# A nanobody against the UPF0235 protein GX804_08975

A phenylalanine on a helix near the target's C-terminus is the only aromatic residue of the site examined here. Its neighbours include aspartates, serines, valines and several loop glycines. The target was the UPF0235 protein GX804_08975 from a Lentisphaerota bacterium, possibly a single domain of it, and the binder was a nanobody (VHH). All structures and binding effects below were predicted by computation, and none was measured in a laboratory.

Target sequence: MSAVDYSKYIRASGDGVRIAVHVVPRASRTELCGTYGEDSLKVRLRAPPVDGKANKELARFISKTLGVASRDVQLVSGMLGRDKVVHVSGVSSDFAAAKLESVSK

Starting nanobody: QVQLQESGGGLVQAGGSLRLSCAASERTSSYVAMGWFRQGPGKEREFAAAIRWSSGSTYYADSVKGRFTISRDNDKNTVYLQMNSLKPDDTAVYYCAALNAVGADYAEQEKNVAYWGQGTQVTVSS

Residues are numbered sequentially along each chain, not by an antibody scheme. Each variant carried one substitution in the nanobody and was compared with the reference, the best design up to that point. The first reference was the starting nanobody, which could not be placed reliably on the target.

## CDR3 and the target's Gly67 loop

The variant carrying Ala104Leu in CDR3 underperformed the reference in predicted binding. Leucine added hydrophobic bulk, but neither design had a dependable binding mode, so no contact could explain the decline. Ala104 was kept.

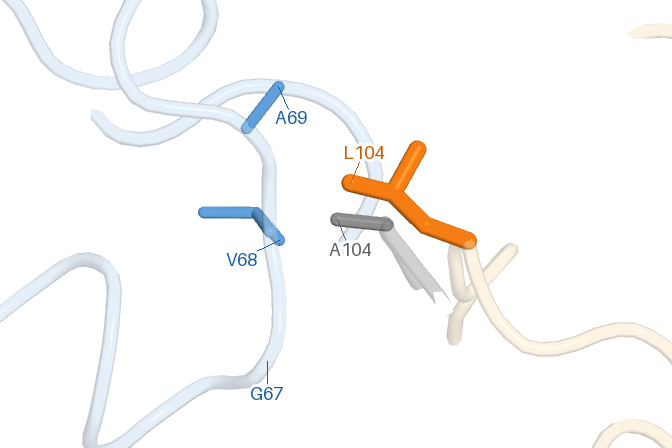
Ala104Leu with target Gly67, Val68 and Ala69, showing the old side chain in gray, the new one in orange and the target's residues in blue. Each close-up shows one of several predicted models, with close polar atoms joined by dashes; the text follows the consensus of the predictions, so the two can differ.

Ala101Arg, also in CDR3, raised the predicted affinity. The previously unplaced nanobody now adopted a defined position, with Arg101 hydrogen-bonded to the backbone of target Leu66 and Gly67 and resting against Val91 and Phe95. Arginine plausibly suited this spot because its long aliphatic stem can cover nonpolar side chains while its guanidinium tip reaches backbone carbonyls, which alanine is too short to do. This variant became the reference.

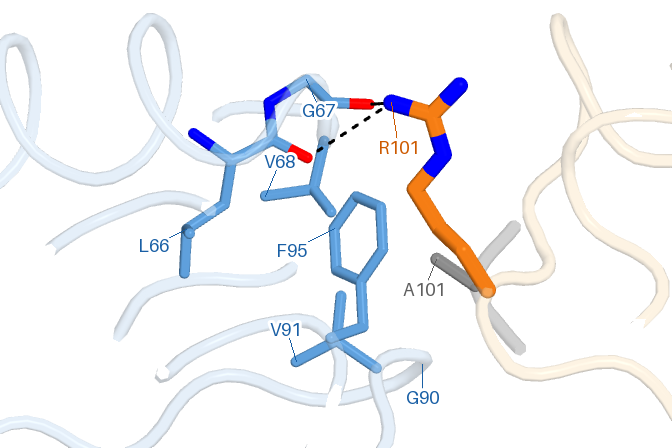
Ala101Arg with target Leu66, Gly67, Val91 and Phe95.

## CDR2 and CDR3 at the target's aspartates

Ser55Gly in CDR2 was predicted to weaken binding sharply. Ser55 had hydrogen-bonded to target Asp15 through both its backbone and its side chain, whereas the glycine variant had no settled position on the target. Glycine removes a hydroxyl well suited to a carboxylate and also loosens the loop, and either effect could have contributed. Ser55 stayed.

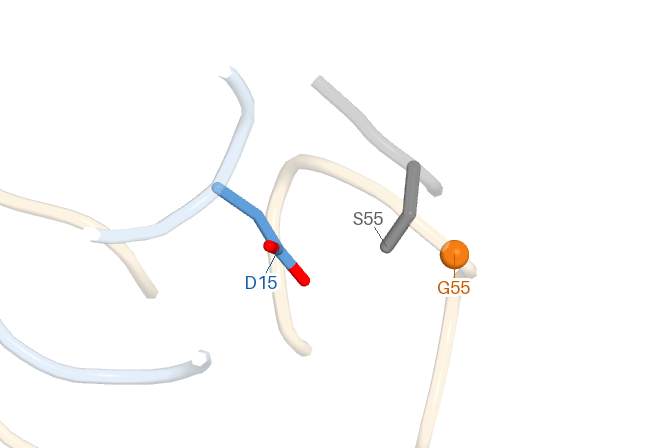
Ser55Gly with target Asp15.

With Tyr106Trp in CDR3, engagement with the target was expected to be severely impaired. Tyr106 had lain against target Val68 and hydrogen-bonded to Asp72, and with tryptophan the complex became uncertain. The indole is larger and holds its donor in a different place, so it probably could not serve both partners as the phenol had. The tyrosine was retained.

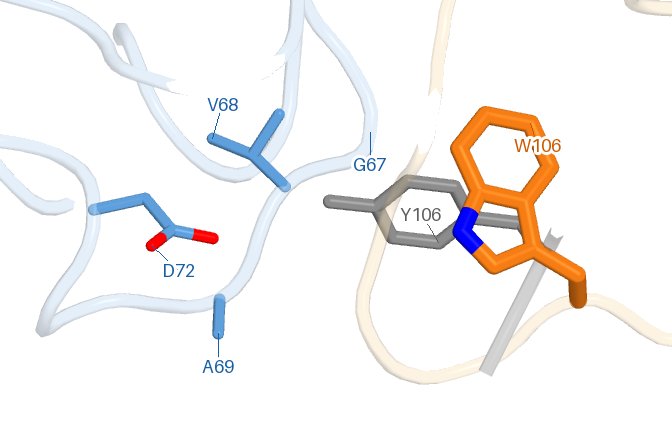
Tyr106Trp with target Val68 and Asp72.

## CDR1 along the target's Ser92 to Asp94

For predicted binding, Ser30Gln in CDR1 was very harmful. Ser30 had only grazed target Ser92 and Asp94, yet the glutamine variant lost its defined binding mode. Such light contacts did little to explain so large an effect, although a longer side chain may have been hard to accommodate. The reference was unchanged.

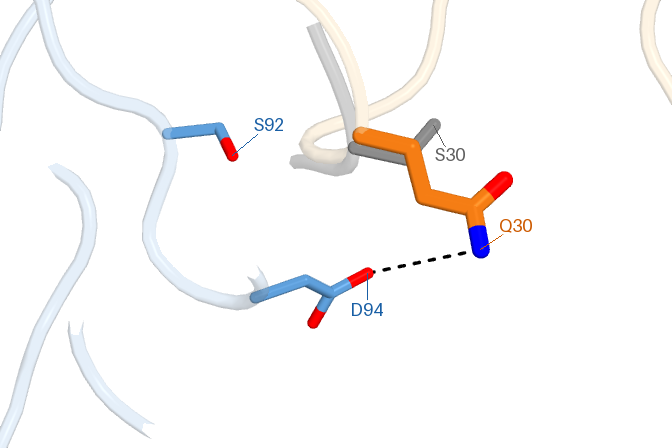
Ser30Gln with target Ser92 and Asp94.

The variant carrying Ser30Val also fell far short of the reference in modelled binding. The same faint contacts with target Ser92 and Asp94 gave way to an unresolved complex. Since a long polar residue and a branched nonpolar one had both fared badly, the position seemed to prefer serine's small size or the loop shape it allowed. Ser30 remained.

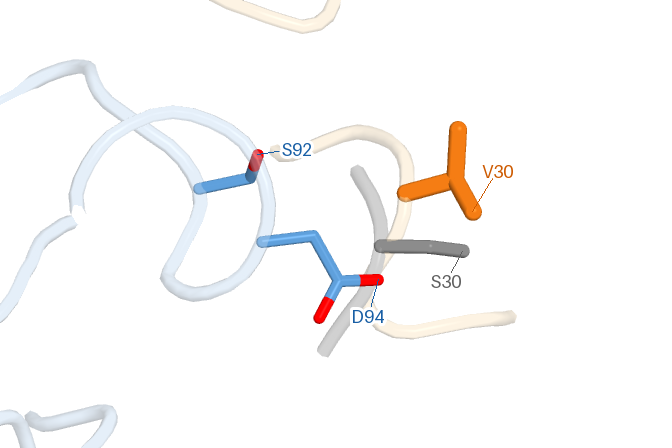
Ser30Val with target Ser92 and Asp94.

Ser29Asp, one position earlier in CDR1, greatly lowered the computed affinity. The backbone of Ser29 had hydrogen-bonded to that of target Ser93, and no trustworthy placement was found with aspartate. A backbone bond does not itself require serine, so repulsion between the new carboxylate and nearby target Asp94 was one possible cause. The substitution was dropped.

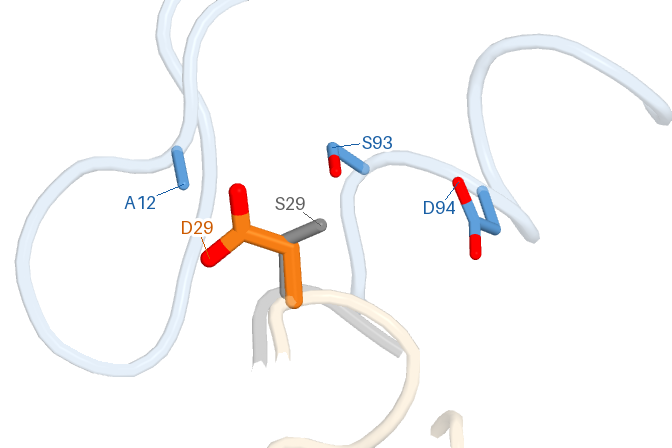
Ser29Asp with target Ala12, Ser93 and Asp94.

## CDR3 over the target's Phe95

The prediction for Arg101Gln in CDR3 was much weaker binding. Arg101 had linked the backbone of target Leu66 and Gly67 with the nonpolar Val91 and Phe95, and the glutamine variant could not be positioned with any certainty. Glutamine can donate hydrogen bonds, but it is shorter and uncharged, which suggested that reach or charge mattered. Arg101 was kept.

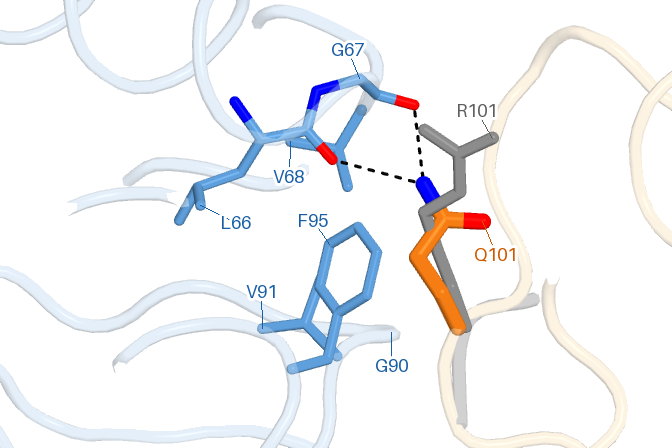
Arg101Gln with target Leu66, Gly67, Val91 and Phe95.

If the nanobody took on Asn100Pro in CDR3, its engagement was likely to be impaired, according to the prediction. Asn100 had formed a main-chain hydrogen bond with target Ser92 and leaned on Phe95, but the proline variant had no clear binding mode. Proline lacks an amide hydrogen and restricts the backbone, so it may have disrupted the pairing with Ser92. It was not carried forward.

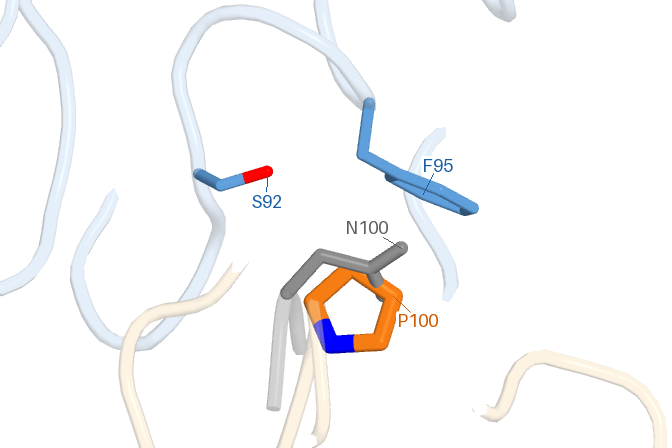
Asn100Pro with target Ser92 and Phe95.

Arg101Phe was highly detrimental to computed binding, and the nanobody again lacked a reliable position. A phenyl ring could in principle cover target Val91 and Phe95, but it cannot replace the arginine's hydrogen bonds to the Leu66 and Gly67 backbone. Taken with alanine and glutamine, this suggested that the position needed length and a charged donor in one side chain. The reference stood.

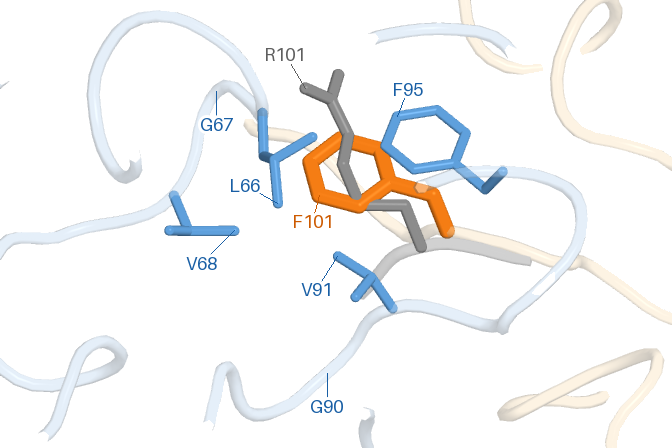
Arg101Phe with target Leu66, Gly67, Val91 and Phe95.

## CDR2 and CDR1 around the target's Asp15 and Ser92

Carrying Trp53His in CDR2, the nanobody underperformed the reference in predicted binding. Trp53 had only brushed target Asp15, and with histidine the docking became uncertain. That slight contact did not account for the loss, though the large ring may have helped to shape the loop. Trp53 stayed.

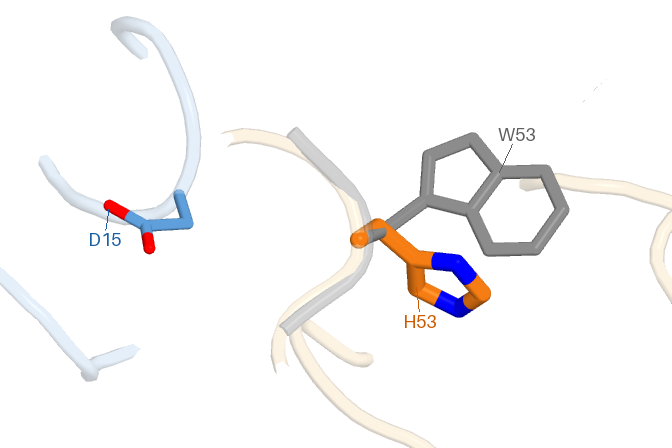
Trp53His with target Asp15.

Tyr31Pro in CDR1 cut the predicted affinity steeply. Tyr31 had made only marginal contact with target Ser92, and the variant had no well-defined complex. Proline both removed the aromatic ring and constrained the backbone, and this variant could not separate the two effects. It was set aside.

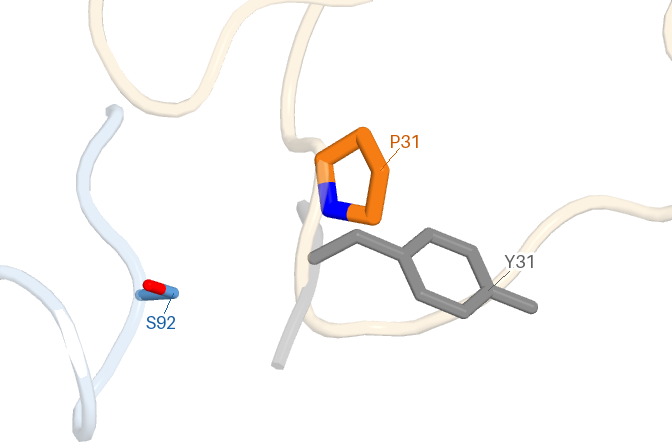
Tyr31Pro with target Ser92.

Arg52Tyr in CDR2 was predicted to strengthen binding greatly. Arg52 had rested against target Asp15 without forming a salt bridge. Tyr52 kept that contact, extended it to Gly90 and hydrogen-bonded to the Gly90 backbone. Glycine leaves its main chain exposed, which probably suited a flat ring tipped with a hydroxyl.

The interface also shifted elsewhere. In CDR1, Ser29 gained backbone and side-chain hydrogen bonds to target Asp94, and the Ser30 backbone gained one to Ser92. In CDR3, Arg101 lost its bond to the target's Leu66 backbone, and Val102 lost its main-chain pairing with Gly90. The improvement may therefore have reflected a reseating of the loops as well as the tyrosine's own contacts. This variant became the reference.

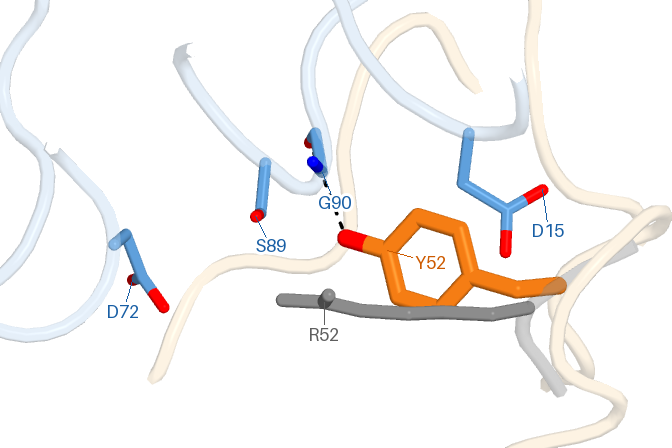
Arg52Tyr with target Asp15, Asp72, Ser89 and Gly90.

With Ser30Asp in CDR1, engagement was expected to be impaired relative to the new reference. The backbone hydrogen bond to target Ser92 survived, but the added carboxylate sat close to target Asp94. Repulsion between like charges was the likely cost here, although the uncharged glutamine and valine had also been unfavorable on the earlier reference. Ser30 was retained.

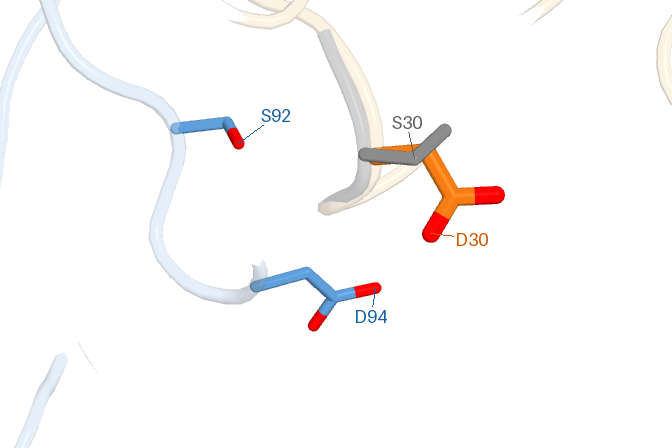
Ser30Asp with target Ser92 and Asp94.

## CDR3 and CDR1 on either side of the target's Ser92

For predicted binding, Asn100Tyr in CDR3 was essentially inconsequential. Like asparagine, tyrosine paired its main chain with that of target Ser92 and lay against Phe95. The larger ring was tolerated but brought no evident benefit, consistent with a position that worked mainly through its backbone. The reference kept Asn100.

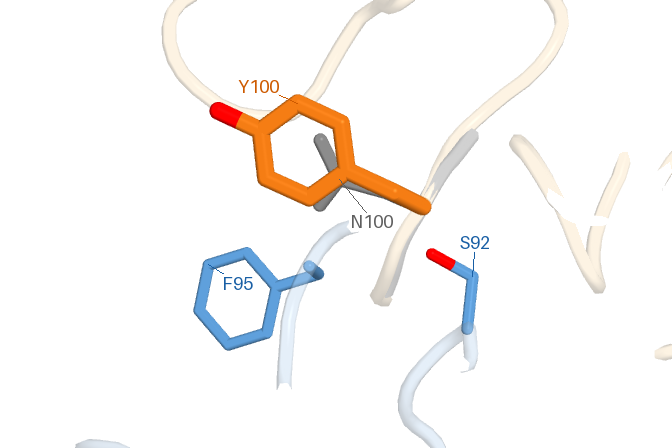
Asn100Tyr with target Ser92 and Phe95.

The variant carrying Tyr31Ala in CDR1 was far behind the reference in modelled binding. Tyr31 had again scarcely reached target Ser92, yet with alanine no dependable placement remained. Because alanine lacks proline's backbone restrictions, the two results together pointed to the missing tyrosine side chain. It may have supported the nanobody's own loop structure, a role that contacts with the target would not reveal. Tyr31 stayed.

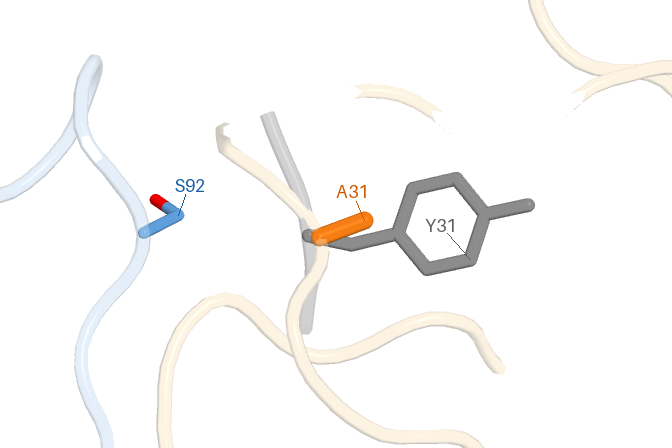
Tyr31Ala laid onto the earlier design's pose, with target Ser92.

Asn100Ser in CDR3 raised the computed affinity. Serine kept the main-chain hydrogen bond with target Ser92 and the contact with Phe95, just as asparagine and tyrosine had, so the contacts did not explain the gain. A subtle effect on loop conformation was possible, but smaller size alone was a doubtful reason, since the much larger tyrosine had done no harm. This variant became the reference.

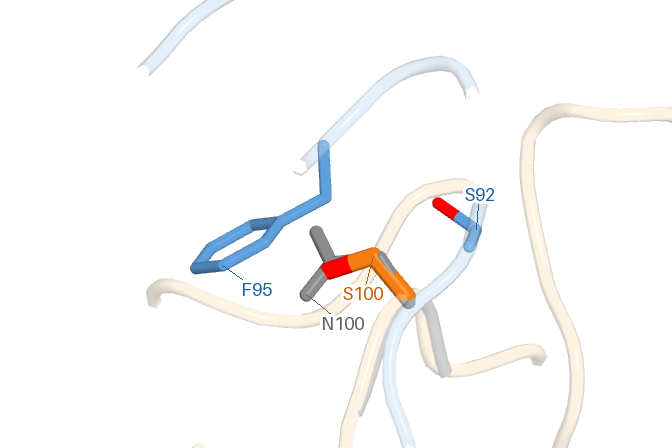
Asn100Ser with target Ser92 and Phe95.

## The interface as a whole

The best design carried Arg52Tyr + Asn100Ser + Ala101Arg. It was predicted to bind far better than the starting nanobody, and its modelled interface was well defined.

Final nanobody: QVQLQESGGGLVQAGGSLRLSCAASERTSSYVAMGWFRQGPGKEREFAAAIYWSSGSTYYADSVKGRFTISRDNDKNTVYLQMNSLKPDDTAVYYCAALSRVGADYAEQEKNVAYWGQGTQVTVSS

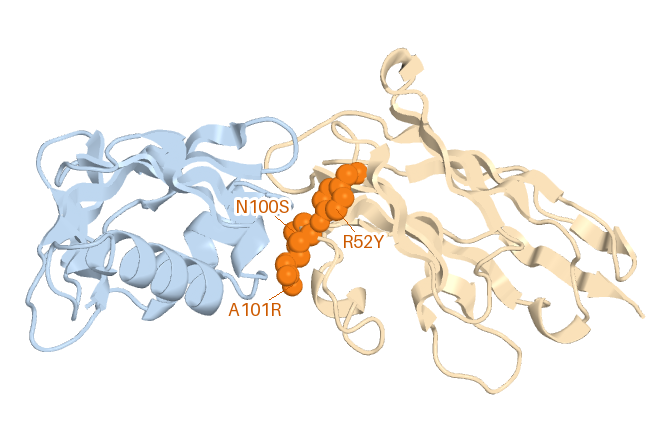
The whole final complex, with the target in pale blue, the nanobody in pale orange and the side chains that differ from the start as orange spheres.

The predictions favored a binder that hydrogen-bonds to this target's exposed backbone while covering Val91 and Phe95. In CDR3, that meant arginine at position 101, long enough to lie across those residues and reach the target's Gly67 backbone. Position 100 needed a main chain able to pair with target Ser92, and serine did best of the residues tried.

In CDR2, the predictions favored tyrosine at position 52, lying against target Asp15 and Gly90 and bonding to the Gly90 backbone. Small hydroxyl side chains suited target Asp15, which was held by the nanobody's Ser55 and by the untested Ser54, the latter also touching target Gly14. In CDR1, serines at positions 29 and 30 suited the target's Asp94 and Ser92, while the untested Val32 rested against target Asp15, Val91 and Ser92.

The predictions disfavored acidic binder residues near target Asp94, larger side chains at position 30, glycine at 55, proline at 100, and alanine, glutamine or phenylalanine at 101. They also favored leaving the nanobody's Tyr31, Trp53 and Tyr106 in place. None was among the main contacts of the final interface, yet every replacement tried for them lowered predicted binding.